# Antibody Fv variants against a PPOX class F420-dependent oxidoreductase

The starting design is an antibody Fv modelled against a PPOX class F420-dependent oxidoreductase from Chloroflexota, on a largely helical surface flanked by loops.

Target sequence: MANTSAFAALEAHQYINLATFRKTGAAVPTPVWFALEGDCLYILTIHDSGKVKRIRNNPQVTMVPSDSRGSELAGTPTLSGNATIVPFDKQGPGHRALRAKYGWMYSAFGLIWQVRRLTPVIIEVRP

Starting design: VH: QVQLVQSGAEVKKPGSSVKVSCKASGYTFLSHALSWVRQAPGQGLEWIGGILPSIDFTNYNAKFQGRVTITVDKSTTTAYMELSSLRSEDTAVYFCARDNHIGKSASLDVWGQGTTVTVSS VL: DIQMTQSPSSLSASVGDRVTITCKASQSIGIALAWYQQKPGKAPKFLIYAASNLHSGVPDRFSGSGSGTDFTLTISSLQPEDFATYFCQQTYGAEYTFGQGTKLEIK

The two are predicted to dock like this:
Amino acid sequence: MANTSAFAALEAHQYINLATFRKTGAAVPTPVWFALEGDCLYILTIHDSGKVKRIRNNPQVTMVPSDSRGSELAGTPTLSGNATIVPFDKQGPGHRALRAKYGWMYSAFGLIWQVRRLTPVIIEVRP
Amino acid sequence: QVQLVQSGAEVKKPGSSVKVSCKASGYTFLSHALSWVRQAPGQGLEWIGGILPSIDFTNYNAKFQGRVTITVDKSTTTAYMELSSLRSEDTAVYFCARDNHIGKSASLDVWGQGTTVTVSS
Amino acid sequence: DIQMTQSPSSLSASVGDRVTITCKASQSIGIALAWYQQKPGKAPKFLIYAASNLHSGVPDRFSGSGSGTDFTLTISSLQPEDFATYFCQQTYGAEYTFGQGTKLEIK
């Protein structure tokens, strides 16, 4: 049985360019933090973001390693997945994986969003 | 090669301020956060705070909140840590370190050589 | 904040010995734990991330294990260059904290 981790190629990277799609089919790439857990990829964002709205309409996404500004790294693969929006859950695998990977920045962003009364959500991406 | 090179040693009087610099090279400066850590003589390591240069996002150890300011100059790829209202217990070696967020857990993967700050009357 | 407690505070050992250093977190931090080596007058050197993953160039006589609250750094056969102070660090919280350090001295 071969390695079943569809997103393993992303593990060595800090950022991905997550492409979500408008109703017209046009790609909207955004650089995001991500964490891998099991066969899934997890992204923290806010409920009212444009990427959440696009995913609710079209769950197909693509991912490619990038720098923090969204510039894609040469020679790296573009991966595809099916995204769902899941509620923020401190006991969930997405929260735990993101918190572990991004350290003080993840926790500090979470506190800022809480103060600003922004509703966090997790994007869960499956192969 | 990734390098963090810090400014030289400082001797300060109580009540004054110190500003330590950390020049980064060999990597994309905006792609990593950078932390400051200090070590008093004979003591352990203490995290002071960090900055994400791409958006100037900072967070500080509560112990230092109100006395510390961490900034960056993106054009020179240099981070600064300024500590005010210095006391003798602020005598320490101050390190900058690059935050690395690859794989499943964060780390401080590259460290500067350290800057000795001595606070005495 | 999350407190990290190392033990022992110091130990003496001989070249070739197997040593174990432990680190305990005041709350579960999953695997968000790094280890560092520091020699006198030098900056800390990064050894291990995510509790058990060796940084590039770290000799395989070093290993880390643990999850949750209890973590271990093991050196399977001490070499002369391994006598140093070792620190654990949690990377789970909004504020990083380090263990107080374990000084490993030659016997």

All structures and binding outcomes described here are computed, not measured. Binder residues are labelled VH or VL and numbered sequentially along each chain.

VH CDR-H2 lies against the target helix bearing Trp104, Met105, Ala108 and Phe109. CDR-H3 reaches from target Glu11 and Gln14 to Lys101 and Trp104, while CDR-H1 meets target Gln14, Tyr15 and Ser68. VL touches the target between Arg99 and Ser107. Each design is made from, and compared with, the incumbent, meaning the best design so far.

## VH His101 to Asn

VH His101, in CDR-H3, rests against target Gln14, Tyr102 and Met105 and hydrogen-bonds to the backbone of target Lys101. If Asn is introduced here, predicted binding stays about the same, and the starting design remains the incumbent. Asn keeps the hydrogen bond and the Tyr102 contact, suggesting that the other packing is dispensable.

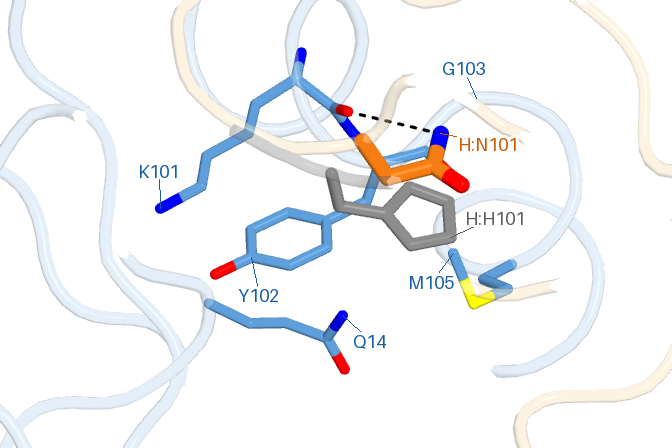
VH His101 (gray) to Asn (orange), with target Gln14, Lys101, Tyr102 and Met105 in blue. Only one of the repeated predictions is pictured each time, with dashes for its possible hydrogen bonds; the text follows the consensus of the predictions, so the two can differ.

## VH Leu30 to Trp, VH Lys104 to Trp and VL Tyr92 to Asp

VH Leu30, VH Lys104 and VL Tyr92 make backbone hydrogen bonds to target Ser68, Lys101 and Ser107, respectively, and the tyrosine also leans on target Arg99. Together, these substitutions appear to strongly disfavor binding in the model, and none is kept. The complex cannot be placed with confidence, so contacts offer no explanation and no single substitution can be blamed.

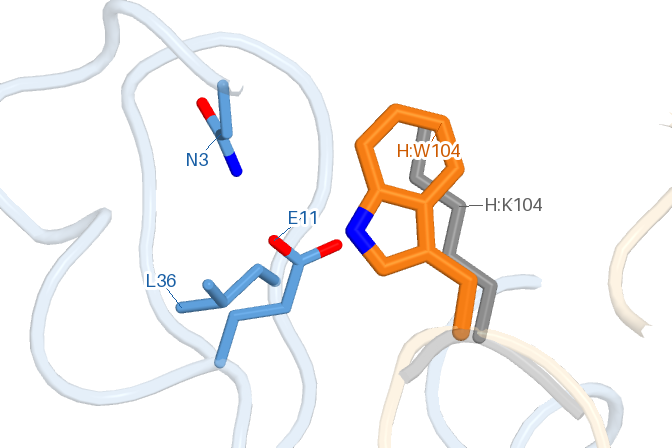
VH Lys104 to Trp, with target Asn3, Glu11 and Leu36.

## VH Lys104 to Leu

VH Lys104, in CDR-H3, shares a main-chain hydrogen bond with target Lys101. Carrying Leu instead, the binder is predicted to bind less readily, so Lys stays. Leu lies against target Glu11, and both this position and VH His101 lose their bonds to target Lys101. The substitution probably shifts the loop: even a backbone contact can depend on the side chain.

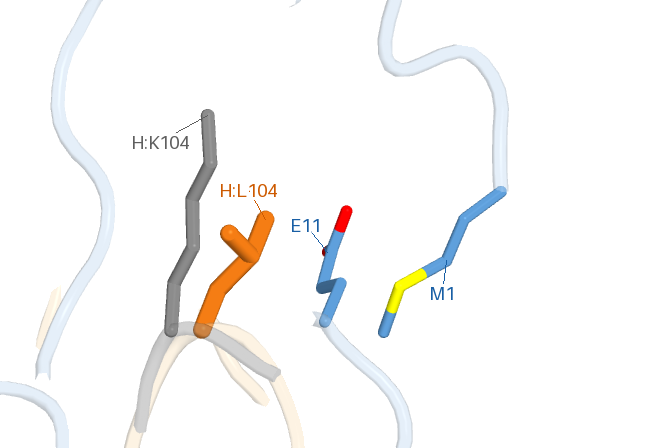
VH Lys104 to Leu, with target Met1 and Glu11.

## VH Gly50 to Glu

VH Gly50, in CDR-H2, only grazes target Trp104. If Glu replaces it, predicted binding weakens greatly, and the incumbent stands. The Fv adopts a different pose, with the glutamate forming a salt bridge to target Arg22. The original arrangement likely has no room for a long, charged side chain beside the tryptophan.

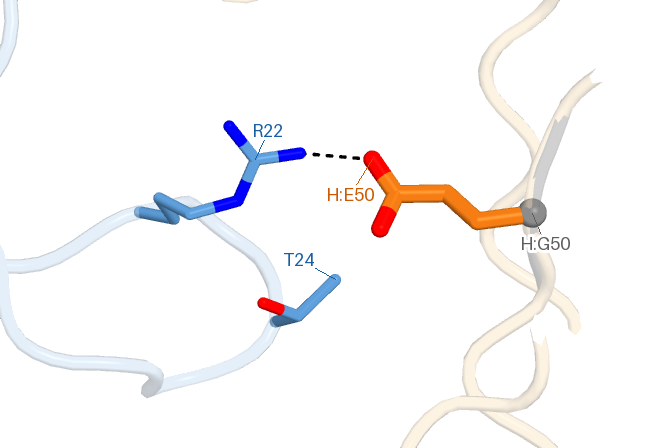
VH Gly50 to Glu, with the previous binder laid onto the new pose, near target Arg22 and Thr24.

## VH His101 to Leu

VH His101 combines packing against target Gln14, Tyr102 and Met105 with its bond to the target Lys101 backbone. Taken on its own, Leu here is predicted to disfavor binding and is not adopted.

Leu preserves all three packing contacts but cannot form the hydrogen bond, and several contacts elsewhere rearrange. Since Asn keeps that bond and is tolerated, the polar contact seems to matter more than the packing.

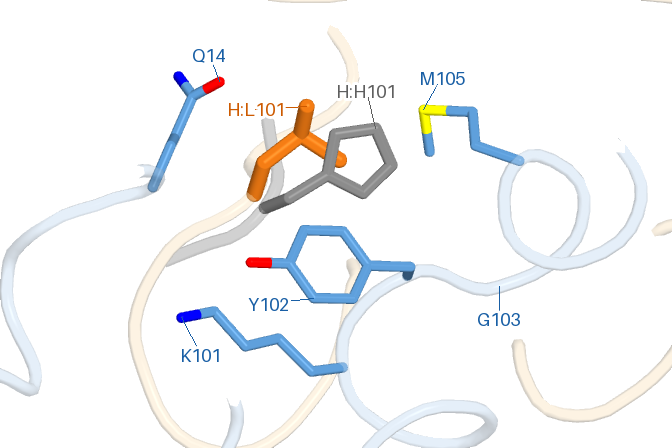
VH His101 to Leu, with target Gln14, Lys101, Tyr102 and Met105.

## VL Thr91 to Met

VL Thr91, in CDR-L3, lightly brushes target Arg99, Ala100 and Gly103. With Met in place, the binder is expected to bind less readily, so Thr remains. Met adds no firm contact, while VH Ser31, His32 and His101 lose hydrogen bonds to the target. Its extra bulk may disturb how VH sits.

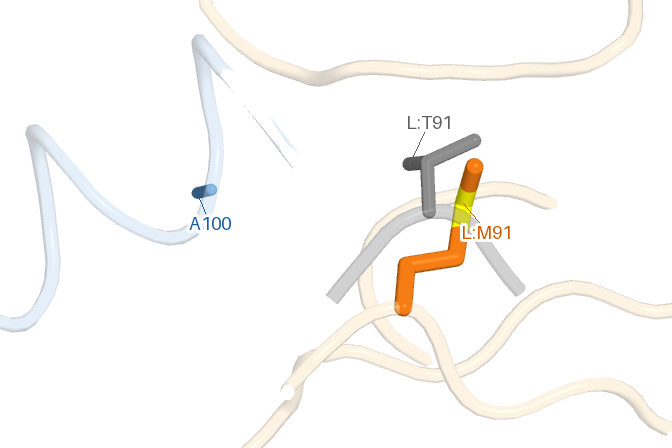
VL Thr91 to Met, with target Ala100.

## VH Ser105 to Ala

VH Ser105, in CDR-H3, makes only marginal contact with target Ala100 and Lys101. If Ala is substituted, computed binding is about unchanged, and the incumbent keeps Ser. Ala settles against target Ala100, while VH Ser31 loses its backbone bond to target Tyr15. These small changes may offset each other.

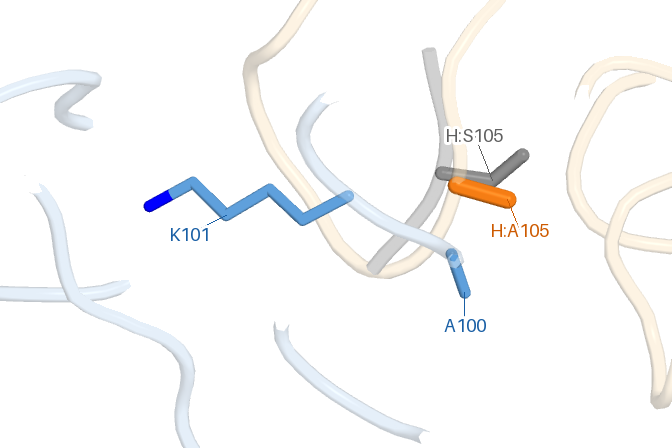
VH Ser105 to Ala, with target Ala100 and Lys101.

## VL Gly30 to Tyr

VL Gly30, in CDR-L1, has no consistent contact with the target. By itself, Tyr here is predicted to favor binding strongly, and this design becomes the incumbent.

Tyr hydrogen-bonds to target Glu37 and lies against the helical residues Arg96 and Ala100. VH Ser105 and VL Tyr92 also gain packing with target Ala100. The likely benefit is that the ring covers unused helix surface while placing its hydroxyl within reach of a carboxylate.

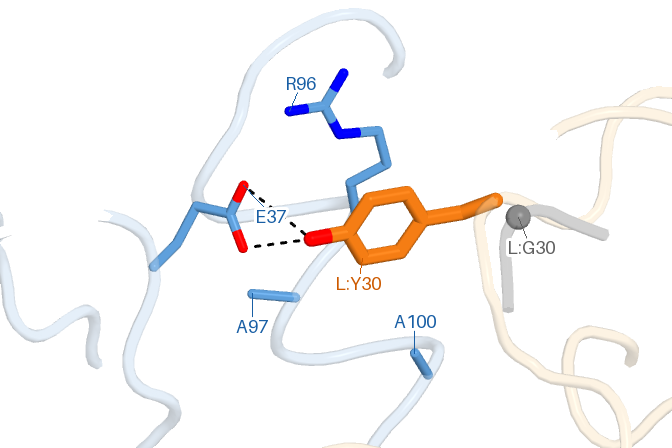
VL Gly30 to Tyr, with target Glu37, Arg96, Ala97 and Ala100.

## VL Ala32 to Met

VL Ala32, also in CDR-L1, sits against target Ala100. Given Met here, the binder is predicted to bind far less readily, and Ala is retained. Met still touches Ala100, but VL Tyr30 loses its bond to target Glu37, and VH Ile102 and Ser105 lose packing. Despite some contacts gained elsewhere, the longer side chain probably crowds a close fit.

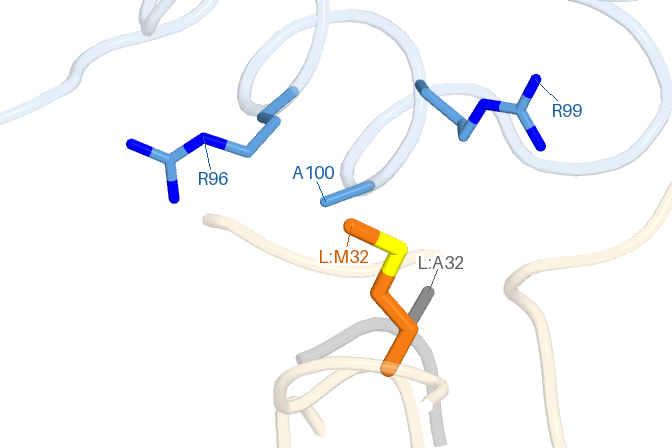
VL Ala32 to Met, with target Arg96, Arg99 and Ala100.

## VL Tyr96 to Leu

VL Tyr96, in CDR-L3, covers target Gly103 and Trp104. If Leu takes its place, modelled binding weakens, so Tyr stays. Leu reaches only Trp104, suggesting that a broad ring better fits the backbone exposed at the target glycine.

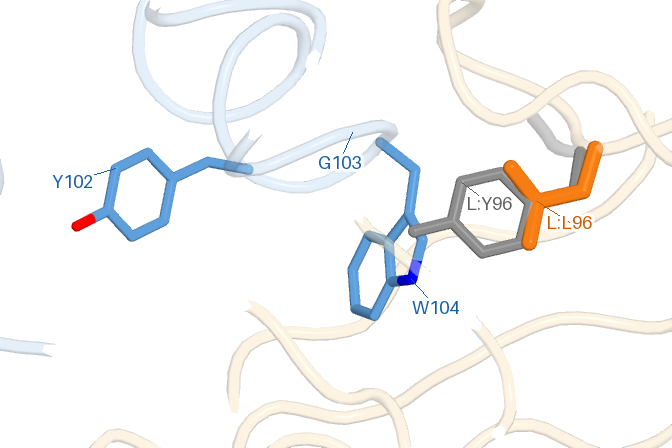
VL Tyr96 to Leu, with target Tyr102, Gly103 and Trp104.

## VH Phe57 to Arg, VH Asp99 to Glu and VH Ala106 to Tyr

In the incumbent, VH Phe57 contacts target Trp104, Ala108, Phe109 and Ile112. VH Asp99 hydrogen-bonds to target Trp104, and VH Ala106 shares a backbone bond with target Ala100. Taken together, the substitutions are predicted to disfavor binding heavily, and the design is dropped.

Arg retains only the Ile112 contact, Glu both bonds to and packs against Trp104, and Tyr loses the backbone bond. A charge on the hydrophobic helix face or bulk in CDR-H3 could be responsible, but their effects are not separated.

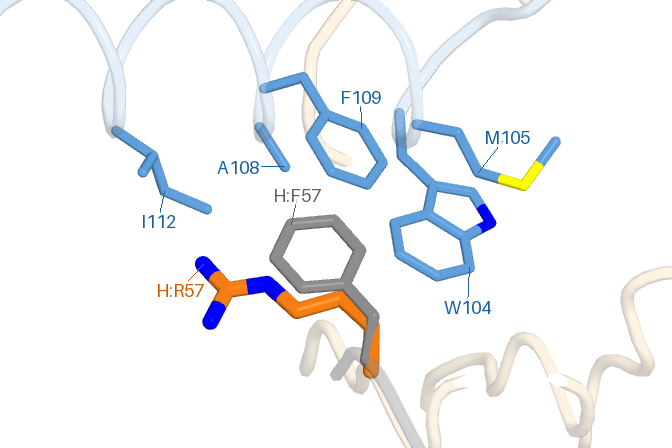
VH Phe57 to Arg, with target Trp104, Ala108, Phe109 and Ile112.

## VH Asp99 to Val

VH Asp99, in CDR-H3, is a hydrogen-bond partner of target Trp104. With Val here, the binder is expected to bind much less readily, and the incumbent is unchanged. Val only skims target Gln14, and VH Ile102 and Ser105 lose packing. Removing the acceptor for the tryptophan's hydrogen bond is a plausible cause.

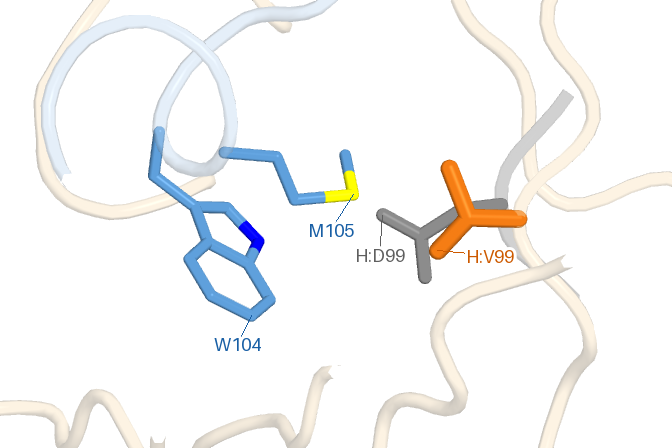
VH Asp99 to Val, with target Trp104 and Met105.

## VH Ser31 to Asp

In the incumbent, VH Ser31 of CDR-H1 bonds through its backbone to target Gln14. If Asp is introduced, predicted binding improves, giving a new incumbent that also carries VL Tyr30.

Asp keeps that bond, adds a backbone bond to target Tyr15, and packs against Tyr15 and Asp67. It also hydrogen-bonds to both the backbone and side chain of target Ser68. These loop donors appear to suit a carboxylate despite the neighboring acid.

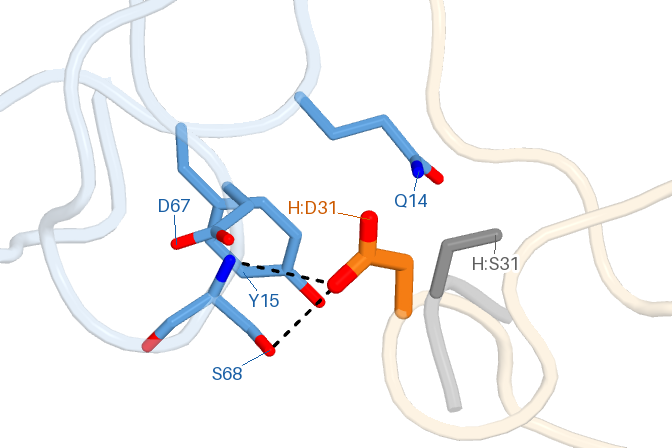
VH Ser31 to Asp, with target Gln14, Tyr15, Asp67 and Ser68.

## VH Phe57 to Leu, VH Asp99 to Glu and VH Asn100 to Ile

VH Phe57 spans the target helix from Trp104 to Ile112, VH Asp99 bonds to target Trp104, and VH Asn100 now only grazes target Gln14. As a set, these substitutions appear to favor binding in the model, and all enter the incumbent.

Leu trades target Ile112 for Met105, Glu keeps the Trp104 bond and adds packing, and Ile remains peripheral. VH Lys104 gains a salt bridge to target Glu37, although some packing elsewhere is lost and VH Asp31 sits close to the like-charged target Asp67. A better fit around target Trp104 and Met105 may explain the gain, but no substitution can be credited alone.

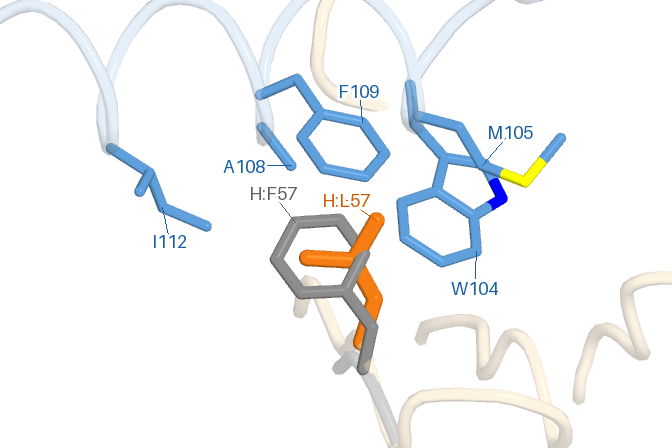
VH Phe57 to Leu, with target Trp104, Met105, Ala108, Phe109 and Ile112.

## VL Tyr30 with VH Asp31, Leu57, Glu99 and Ile100

The best design overall carries these five substitutions. Its modelled interface is confident, and it is predicted to bind far better than the start.

Final design: VH: QVQLVQSGAEVKKPGSSVKVSCKASGYTFLDHALSWVRQAPGQGLEWIGGILPSIDLTNYNAKFQGRVTITVDKSTTTAYMELSSLRSEDTAVYFCAREIHIGKSASLDVWGQGTTVTVSS VL: DIQMTQSPSSLSASVGDRVTITCKASQSIYIALAWYQQKPGKAPKFLIYAASNLHSGVPDRFSGSGSGTDFTLTISSLQPEDFATYFCQQTYGAEYTFGQGTKLEIK

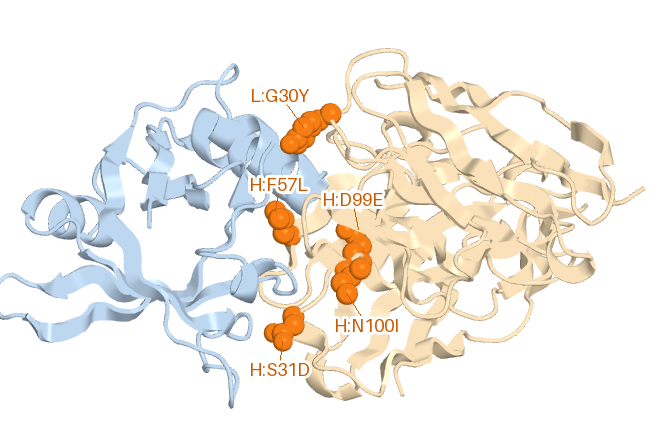
The whole final complex, with the target pale blue, the binder pale orange and side chains that differ from the start as orange spheres.

The predictions favor hydrophobic cover over target Gly103 to Phe109, supplied by VH Ala33, Trp47, Leu52, Ile55 and Leu57 or Phe57, together with the ring of VL Tyr96. Beside that patch they favor hydrogen-bonding side chains: Asp or Glu at VH 99 for target Trp104, and His or Asn at VH 101 for the target Lys101 backbone. At the edges, they prefer Tyr at VL 30 for target Glu37, Arg96 and Ala100, and Asp at VH 31 for target Ser68.

They also favor keeping VH Gly50, VL Ala32 and VL Thr91 small, and avoiding aliphatic replacements at VH 99, 101 and 104. Charge at VH 57 and bulk at VH 106 deserve caution, although the evidence against them comes only from a combined change.